The target is the sensor of an ECF-type sigma factor from Bacteroidota.

Target sequence: MRQLIAILTLGLLIFTQTQANAQRNDDEEDRWERYRTEKVAFFTTNLDFTPEEAQKFWPVYNQMEKEMGEFQQKRHELEDKVRNVDENLSNKELIKLTREHVALGKTEAEVREKYNEKFLEILPPLKVIKLYKMEYEFRIYMFRKYRDRNRGNNND

Starting minibinder sequence: MNKLTEEDYKDFKFFLKQFIDFLRQQFIPDDDDDDDDDDDDDLYERLKSALIEMAQILKDYEERKKKQ

The two are predicted to dock like this:
Amino acid sequence: MRQLIAILTLGLLIFTQTQANAQRNDDEEDRWERYRTEKVAFFTTNLDFTPEEAQKFWPVYNQMEKEMGEFQQKRHELEDKVRNVDENLSNKELIKLTREHVALGKTEAEVREKYNEKFLEILPPLKVIKLYKMEYEFRIYMFRKYRDRNRGNNND
Amino acid sequence: MNKLTEEDYKDFKFFLKQFIDFLRQQFIPDDDDDDDDDDDDDLYERLKSALIEMAQILKDYEERKKKQ
């Protein structure tokens, strides 16, 4: 019943993700799959998704993560250029760098605003607010799991 | 006592990368203001504390690996 829907949702996520991954390392792909499996379970439980909500939410969320990942790559590249700026660059090039730097924040905000509106089409507003909290809670949850494996569990 | 395996280390580095990338996407005020903000300091501070602890765990593992 609900378990079947969770399995189907997980299968969908795996298929949609596979094309976006660089197939360079099977171990890395397995880690991505496990990470996303944990996230799906965590969000579904803590946001109390209905089956309809889950079916509509996850494709949109995965697309958001893809767009944010592409943006993060561009941010890293630009931040490196700014950190290691060649002082011999022309004024035209320096002006361009300043404009690109300022535009990072605007572009990120526009992407986040777009997906906020898409989530509001799928979820009640309270669940959208809770989604933003669950982003933090999930990372803390995963850290706790990995820390507990590292400590050996039978601590004094 | 369980020792961190090479696979656990790889998992931990992978997760740390996801964690750092998430933090970079968040708006984090430069001036950390303690002045009577909401009592909900725990999410951001919990996240920061987790990051510091993760970094220490990786450092300890790498030191042990070098001694072998």
């Amino acid at each position: 019943m609900r378990q079947l829907i969770a399995i189907l949702t997980l299968g969908l996520l795996i298929f949609t993700q596979t094309q976006a991954n660089a197939q360079r390392n099977d171990d890395e792909e397995d880690r991505w799959e496990r990470y996303r499996t944990e996230k799906v379970a965590f969000f579904t439980t803590n946001l109390d998704f209905t089956p309809e909500e889950a079916q509509k939410f996850w494709p949109v969320y995965n697309q958001m993560e893809k767009e944010m990942g592409e943006f993060q790559q561009k941010r890293h590249e630009l931040e490196d250029k700014v950190r290691n700026v060649d002082e011999n660059l022309s004024n035209k090039e320096l002006i361009k760098l300043t404009r690109e730097h300022v535009a990072l924040g605007k572009t990120e905000a526009e992407v986040r605003e777009k997906y906020n509106e898409k989530f509001l089409e799928i979820l009640p507003p309270l669940k959208v607010i809770k989604l933003y909290k669950m982003e933090y809670e999930f990372r803390i949850y995963m850290f706790r799991k990995y820390r507990d494996r590292n400590r050996g569990n039978n601590n004094d | 006592m369980n020792k961190l395996t090479e696979e656990d280390y790889k998992d931990f580095k992978f997760f740390l990368k996801q964690f750092i990338d998430f933090l970079r996407q968040q708006f984090i005020p430069d001036d950390d203001d303690d002045d009577d903000d909401d009592d909900d300091d725990d999410l951001y501070e919990r996240l920061k504390s987790a990051l510091i602890e993760m970094a220490q765990i990786l450092k300890d593992y790498e030191e042990r690996k070098k001694k072998q």

All structures and binding effects here are computed, not measured, and may be mistaken.

## Step 1: Positions 14 and 46

Changing binder phenylalanine 14 to tyrosine in helix 1 and arginine 46 to tyrosine in helix 2 lowers predicted affinity. The first substitution adds a hydroxyl to a nonpolar ring, and the second removes a positive charge. Neither design can be placed reliably on the target, so contacts cannot explain the loss. The starting design stays.

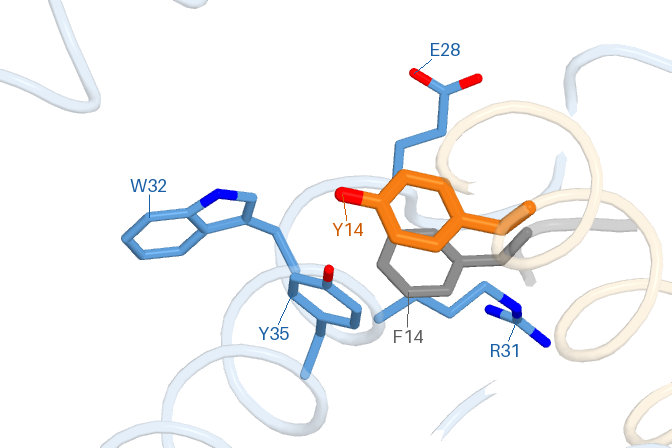
Binder phenylalanine 14 to tyrosine near target Glu28, Arg31, Trp32 and Tyr35, with the old binder laid onto the new pose, the old side chain gray, the new one orange and target residues blue. These views use one predicted model apiece and draw its polar contacts as dashes; the text goes by what most predictions agree on, which may be fewer bonds.

## Step 2: Position 50

Alanine 50 to leucine, in binder helix 2, leaves the ranking essentially unchanged. Leucine offers more nonpolar surface, but the binding mode is uncertain with either residue. The substitution is not kept.

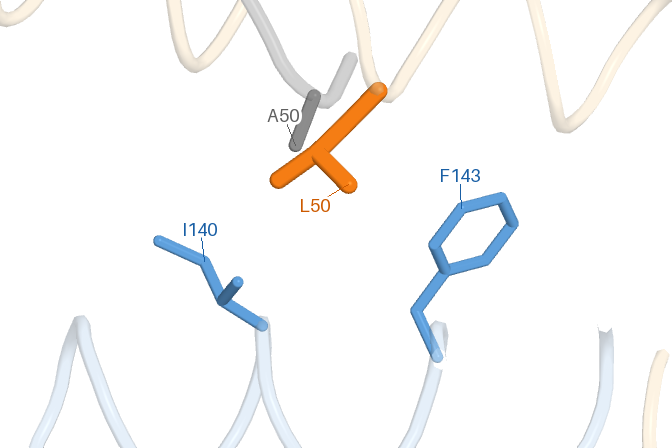
Binder alanine 50 to leucine, with target Ile140 and Phe143.

## Step 3: Positions 18 and 26

A binder that combines glutamine 18 to tryptophan in helix 1 with glutamine 26 to tyrosine in the following loop underperforms in silico. Two polar amides become bulky aromatic groups without producing a well-defined complex. Their separate effects are unknown, and both glutamines stay.

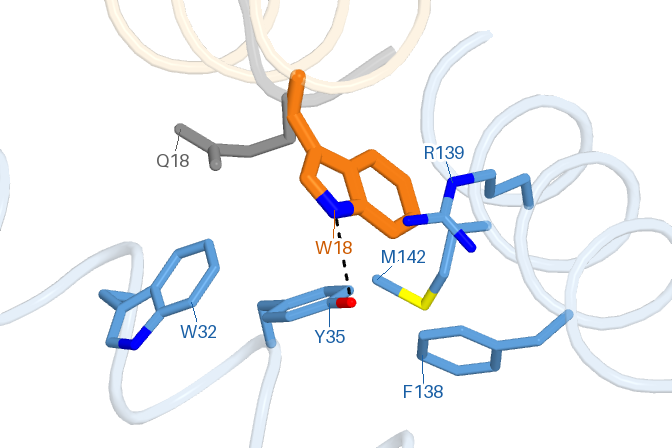
Binder glutamine 18 to tryptophan, with target Trp32, Tyr35, Phe138, Arg139 and Met142.

## Step 4: Position 14

Phenylalanine 14 to aspartate, in binder helix 1, is computed to be unfavorable and is discarded. There is no dependable structure to interpret. Since tyrosine also appeared here in a lower-ranked design, one tentative reading is that the position prefers a fully nonpolar side chain.

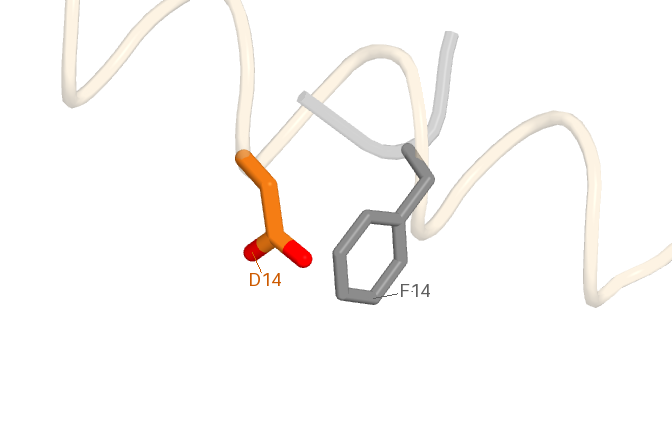
Binder phenylalanine 14 to aspartate, with the old binder laid onto the new pose and no target residue near enough to draw.

## Step 5: Position 15

Predicted affinity is about the same after changing phenylalanine 15 to valine in binder helix 1. A small, branched side chain replaces the ring, and the binder's placement remains unresolved. The starting sequence is still the best design so far.

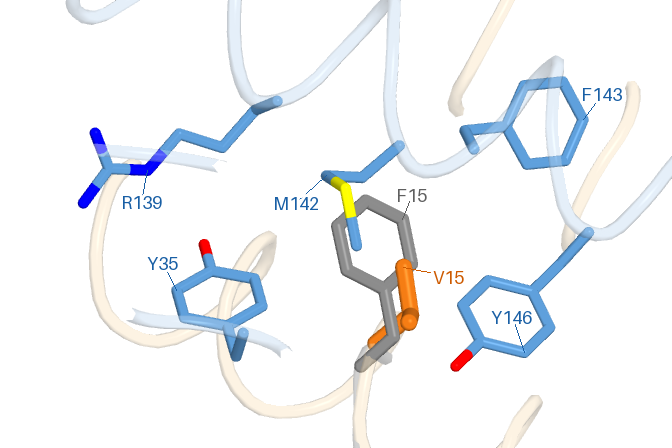
Binder phenylalanine 15 to valine, with target Tyr35, Met142, Phe143 and Tyr146.

## Step 6: Position 46

With arginine 46 to phenylalanine in helix 2, the binder ranks lower, so arginine stays. Both designs with an aromatic residue here have lost ground, which may reflect a need for arginine's charge or flexibility. The modelled complex is too uncertain to identify a partner for it.

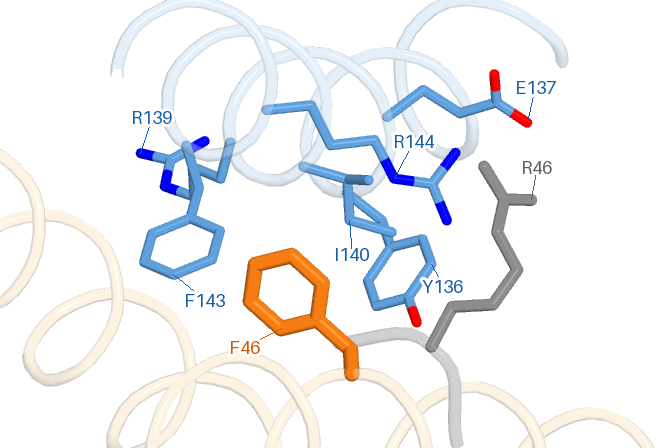
Binder arginine 46 to phenylalanine, with target Tyr136, Glu137, Ile140 and Arg144 among the residues shown.

## Step 7: Positions 15 and 17

Phenylalanine 15 to leucine and lysine 17 to arginine, both in binder helix 1, together give far higher predicted affinity. The binder now adopts a well-defined position. Its Leu15 rests against target Tyr35, Met142 and Tyr146, while its Arg17 forms a salt bridge with target Glu28.

Leucine may fit this hydrophobic patch better than the bulkier phenylalanine or the shorter valine, and arginine's guanidinium group pairs well with a carboxylate. Neither substitution is tested alone, so the gain belongs to the pair. Both are carried forward in the best design so far.

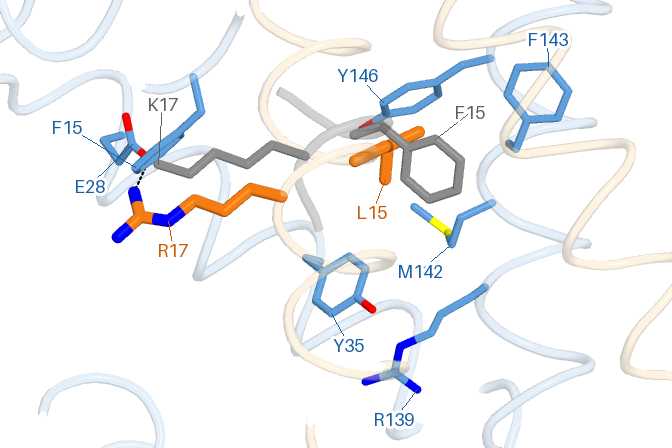
Binder phenylalanine 15 to leucine and lysine 17 to arginine, with target residues including Glu28, Tyr35, Met142 and Tyr146.

## Step 8: Position 24

Arginine 24 to lysine, late in binder helix 1, is computed to be neutral. Lysine preserves the salt bridge with target Glu79 and also lies against target Arg75. Either positive side chain appears able to serve the acidic partner, and arginine is retained.

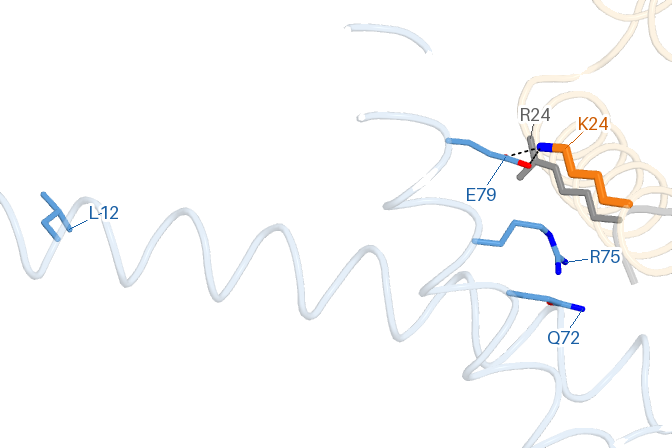
Binder arginine 24 to lysine, with target Leu12, Gln72, Arg75 and Glu79.

## Step 9: Position 9

Changing tyrosine 9 to serine in helix 1 makes the binder rank far lower. Tyrosine has no consistent contact with the target, yet the serine variant no longer docks reliably. Direct contacts do not explain this, although the ring may support the binder's own fold. Tyrosine stays.

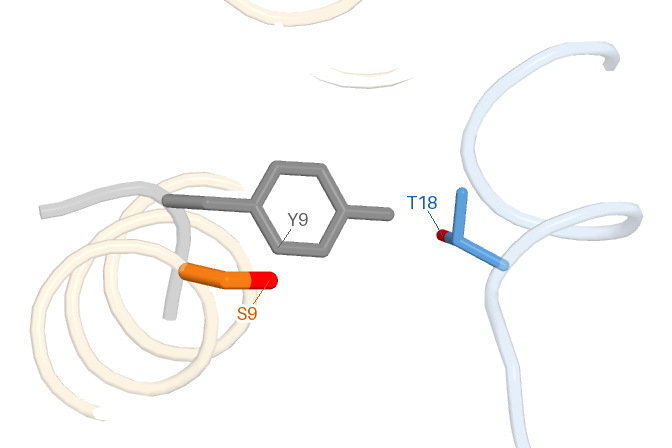
Binder tyrosine 9 to serine, with target Thr18.

## Step 10: Position 4

Leucine 4 to glutamine, in the binder's N-terminal loop, is computed to be strongly unfavorable and is dropped. Leucine only grazes target Asn150, but with glutamine the whole binding mode becomes uncertain. So light a contact hardly accounts for the loss. A nonpolar residue here may instead help organize this end of the binder.

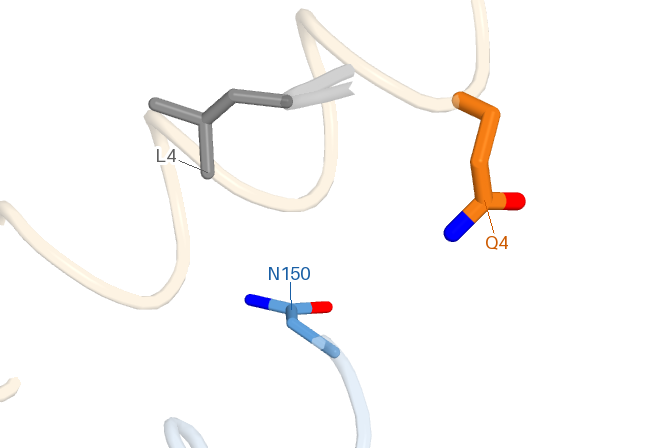
Binder leucine 4 to glutamine near target Asn150, with the variant laid onto the earlier design's pose.

## Step 11: Position 10

With lysine 10 to tyrosine in helix 1, the binder outperforms the best design so far in silico. Lysine lies against target Arg31, whereas tyrosine meets target Arg24. A neutral ring plausibly suits this arginine-rich surface better than another positive charge.

Elsewhere, binder Leu15 gains contact with target Phe143, and binder Gln26 hydrogen bonds to target Tyr136. A close approach of like charges between binder Glu7 and target Asp27 disappears, as does a contact between binder Glu53 and target Arg147. The benefit may therefore be partly indirect. Tyr10 is carried forward.

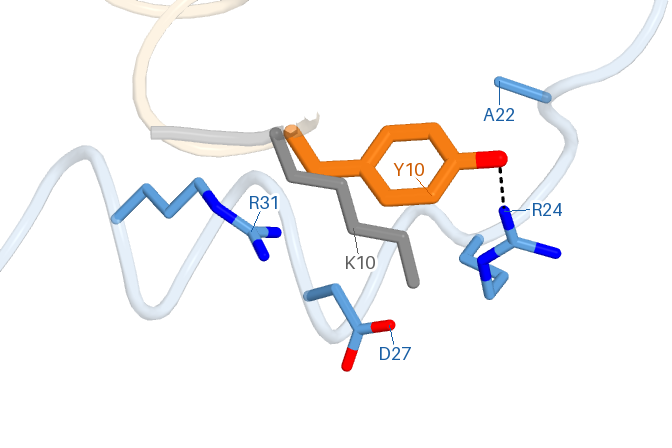
Binder lysine 10 to tyrosine, with target Ala22, Arg24, Asp27 and Arg31.

## Step 12: Positions 25 and 47

Glutamine 25 to tyrosine in binder helix 1, together with leucine 47 to isoleucine in helix 2, lowers predicted affinity. Gln25 touches target Met68 and hydrogen bonds through its backbone to target Arg112, and tyrosine exchanges these for contact with target Arg75. Ile47 keeps leucine's target partners, Tyr136 and Ile140.

Binder Leu15 and Phe19 both lose contact with target Phe143, and new contacts around target Tyr136 and Ile140 apparently do not compensate. Either substitution could be responsible, and neither is kept.

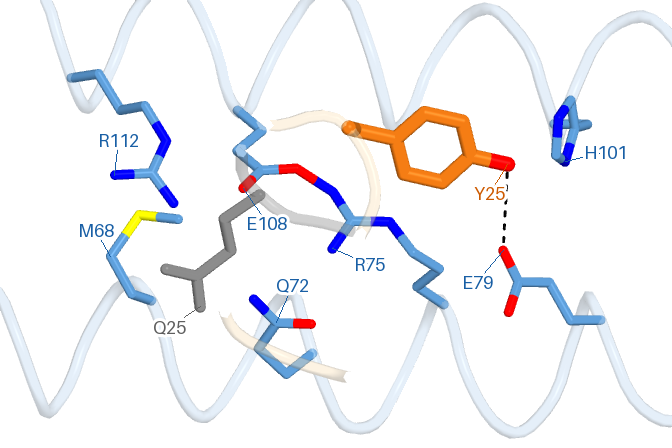
Binder glutamine 25 to tyrosine, with target residues including Met68, Gln72, Arg75 and Arg112.

## Step 13: Position 10

Tyrosine 10 to valine, in binder helix 1, ranks lower. The side chain's contact moves from target Arg24 back to Arg31, and binder Ile28 picks up target Met1. Valine is also uncharged, so neutrality alone seems insufficient here. Tyrosine's reach and flat ring may matter, as may valine's weaker tendency to form helices. Tyr10 remains.

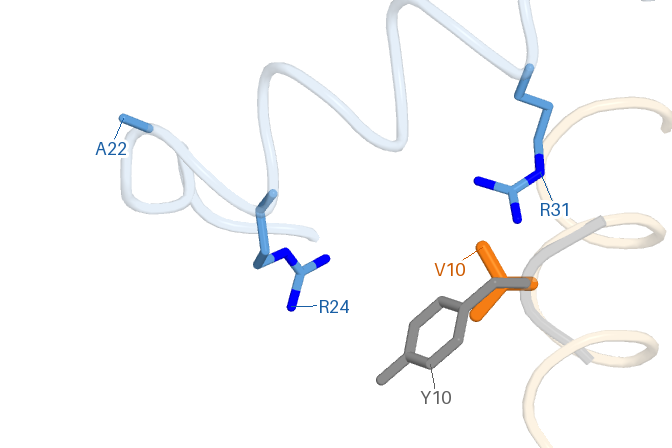
Binder tyrosine 10 to valine, with target Ala22, Arg24 and Arg31.

## Step 14: Position 8

After changing aspartate 8 to asparagine in binder helix 1, predicted affinity is far lower. Aspartate forms a salt bridge with target Arg149, while the similarly sized but neutral asparagine only brushes target Tyr146 and Asn150.

The binder shifts on the target. Its Asp11 also loses a salt bridge with target Arg149, and its Leu15 and Phe19 leave target Phe143, while new contacts appear with target Ile5, Leu12 and Ile140. This suggests that a negative charge at position 8 helps hold the helix in place. Asparagine is not adopted.

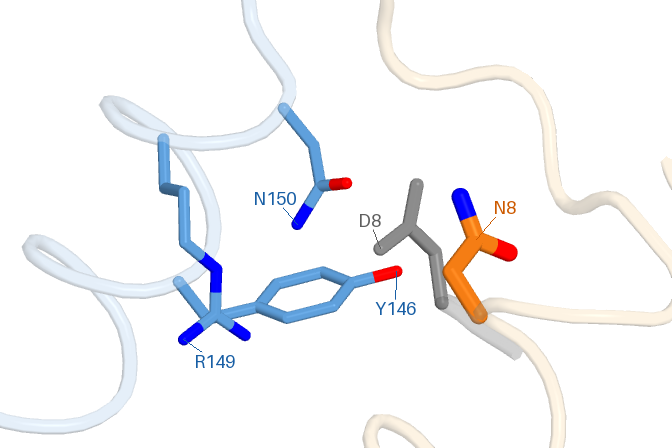
Binder aspartate 8 to asparagine, with target Tyr146, Arg149 and Asn150.

## Step 15: Position 8

Aspartate 8 to glutamate, at the same site in binder helix 1, is computed to be favorable. Glutamate keeps the charge and is one methylene longer. In place of the salt bridge with target Arg149, it lies against target Asn150 and hydrogen bonds to it.

The binder's N-terminus also engages: Met1 contacts target Arg147 and Asn150, and Asn2 makes a backbone hydrogen bond to that same asparagine. These additions may outweigh the loss of contact between binder Tyr10 and target Arg24. Glu8 joins the best design so far.

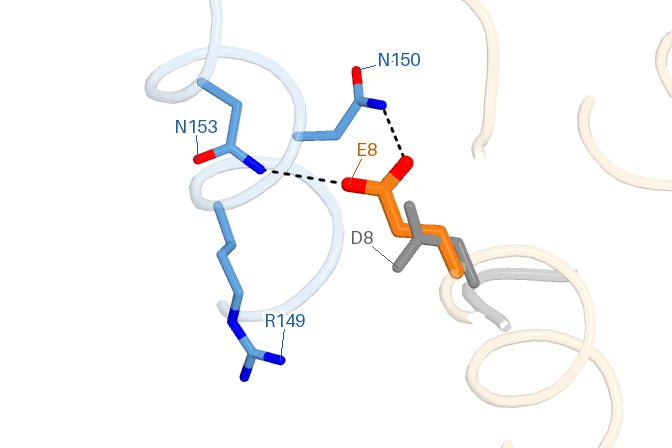
Binder aspartate 8 to glutamate, with target Arg149, Asn150 and Asn153.

## Step 16: Position 10

Changing tyrosine 10 to lysine restores the starting residue in binder helix 1, and the design underperforms in silico. Tyrosine now makes only glancing contact with target Ala22, Asn25 and Arg31. Lysine settles against Arg31, while binder Ile20 and Glu53 gain contacts with target Phe15 and Arg147, respectively.

Added contacts thus need not improve a design. Placing a positive charge beside an arginine is a plausible cost, and tyrosine is retained.

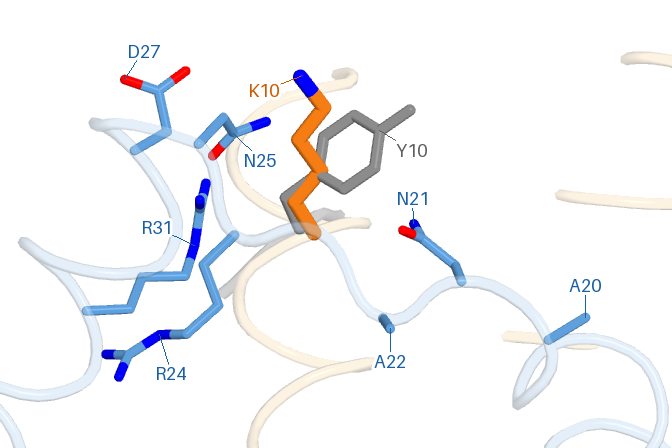
Binder tyrosine 10 to lysine, with target residues including Ala22, Arg24, Asn25 and Arg31.

## Step 17: Position 26

Glutamine 26 to arginine, in the loop after binder helix 1, makes no appreciable difference to predicted affinity. Glutamine sits at the fringe of target Arg112 and Tyr136. Arginine brings a like charge near Arg112, while binder Arg24 and Gln25 gain contacts with target Arg75 and Glu108, respectively. The repulsion and the new contacts may roughly cancel. Glutamine stays.

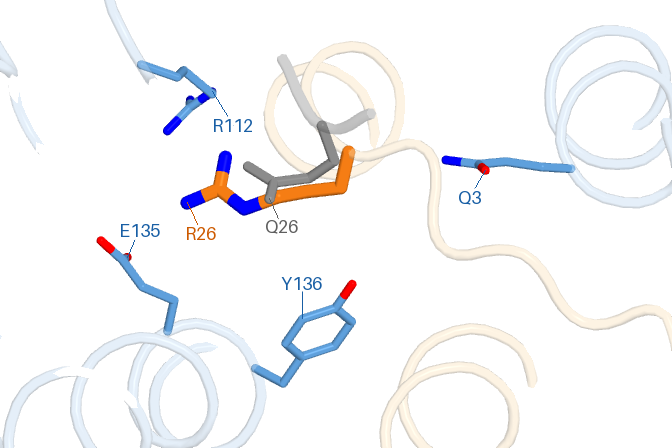
Binder glutamine 26 to arginine, with target Gln3, Arg112, Glu135 and Tyr136.

## Step 18: Positions 26 and 54

When glutamine 26 to arginine in the loop is paired with methionine 54 to phenylalanine in helix 2, the binder ranks far lower. Arg26 again approaches target Arg112 and now leans on target Tyr136. Phe54 contacts target Phe143 as methionine does, but binder Leu15 loses that partner, and binder Glu8 no longer rests against target Asn150.

Because Arg26 alone is neutral, the loss points to Phe54 or to the combination. A rigid ring may crowd the cluster around target Phe143, where flexible methionine can adapt. Neither substitution is kept.

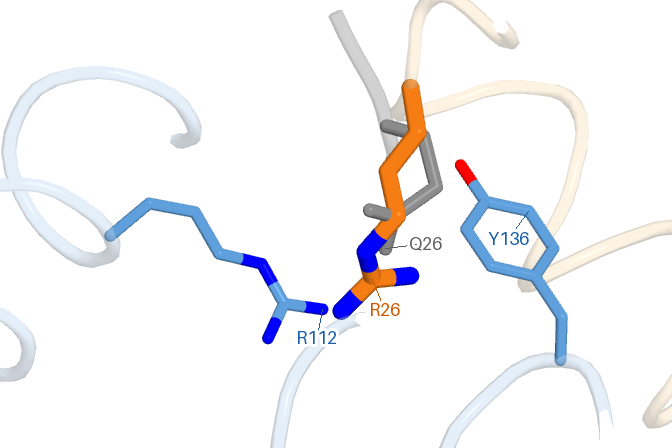
Binder glutamine 26 to arginine, with target Arg112 and Tyr136.

## Step 19: Positions 18 and 25

Glutamine 18 to methionine and glutamine 25 to tyrosine, both in binder helix 1, rank about level with the best design so far. Met18 keeps the contacts with target Trp32 and Tyr35 and adds a backbone hydrogen bond to target Arg139. Tyr25 preserves the backbone hydrogen bond to target Arg112 and spreads across target Met68, Gln72, Arg75 and Glu108, also hydrogen bonding to Arg75. Binder Arg17 regains its salt bridge with target Glu28.

These richer contacts do not explain the unchanged outcome, and the substitutions are not carried forward.

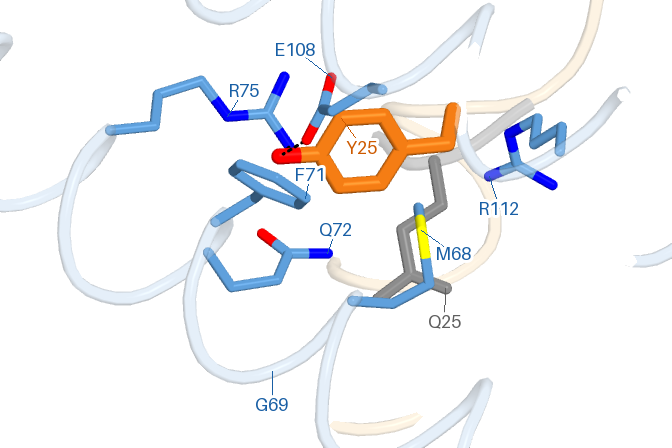
Binder glutamine 25 to tyrosine, with target residues including Met68, Gln72, Arg75, Glu108 and Arg112.

## The final design and the target's preferences

The best design overall comes from step 15. It carries aspartate 8 to glutamate, lysine 10 to tyrosine, phenylalanine 15 to leucine and lysine 17 to arginine. Its predicted affinity is far higher than that of the start, and its interface is modelled with confidence.

Final sequence: MNKLTEEEYYDFKFLLRQFIDFLRQQFIPDDDDDDDDDDDDDLYERLKSALIEMAQILKDYEERKKKQ

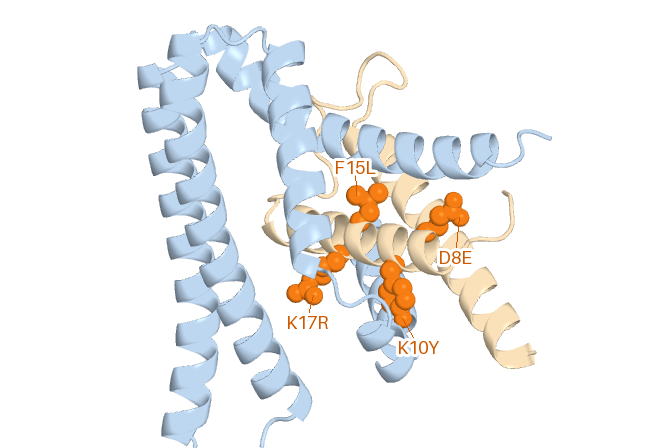
The whole final complex, with the target pale blue, the binder pale orange and the side chains that differ from the start as orange spheres.

The predictions favor a hydrophobic face built from both binder helices. Binder Phe12, Leu15, Phe19, Ala50, Met54 and Ile57 surround target Phe143, with Leu15 also reaching target Tyr35, Met142 and Tyr146. On one flank, binder Phe14 and Gln18 cover target Trp32 and Tyr35. On the other, binder Phe22, Leu43, Tyr44 and Leu47 gather around target Tyr136. Flexible aliphatic side chains appear to suit positions 15 and 54, although the benefit of Leu15 is seen only together with Arg17, whose salt bridge is absent from the final model.

Around this core, the predictions favor complementary charges. Binder Glu7 and Asp11 pair with target Arg31, Asp11 also with target Arg34, and binder Glu53 with target Arg147. Binder Arg24 and Arg46 pair with target Glu79 and Glu137, respectively. Within the binder, position 24 accepts either arginine or lysine, position 10 prefers tyrosine to lysine or valine, and position 8 calls for an acid, preferably glutamate, which reaches target Asn150.

The computed results argue against neutralizing binder position 8, placing aspartate at 14 or an aromatic ring at 46, and combining Phe54 with Arg26. Designs that draw Leu15 away from target Phe143 consistently rank lower. The predictions also favor keeping binder Leu4 and Tyr9, where the polar replacements tried are very costly even though these residues have little direct contact with the target.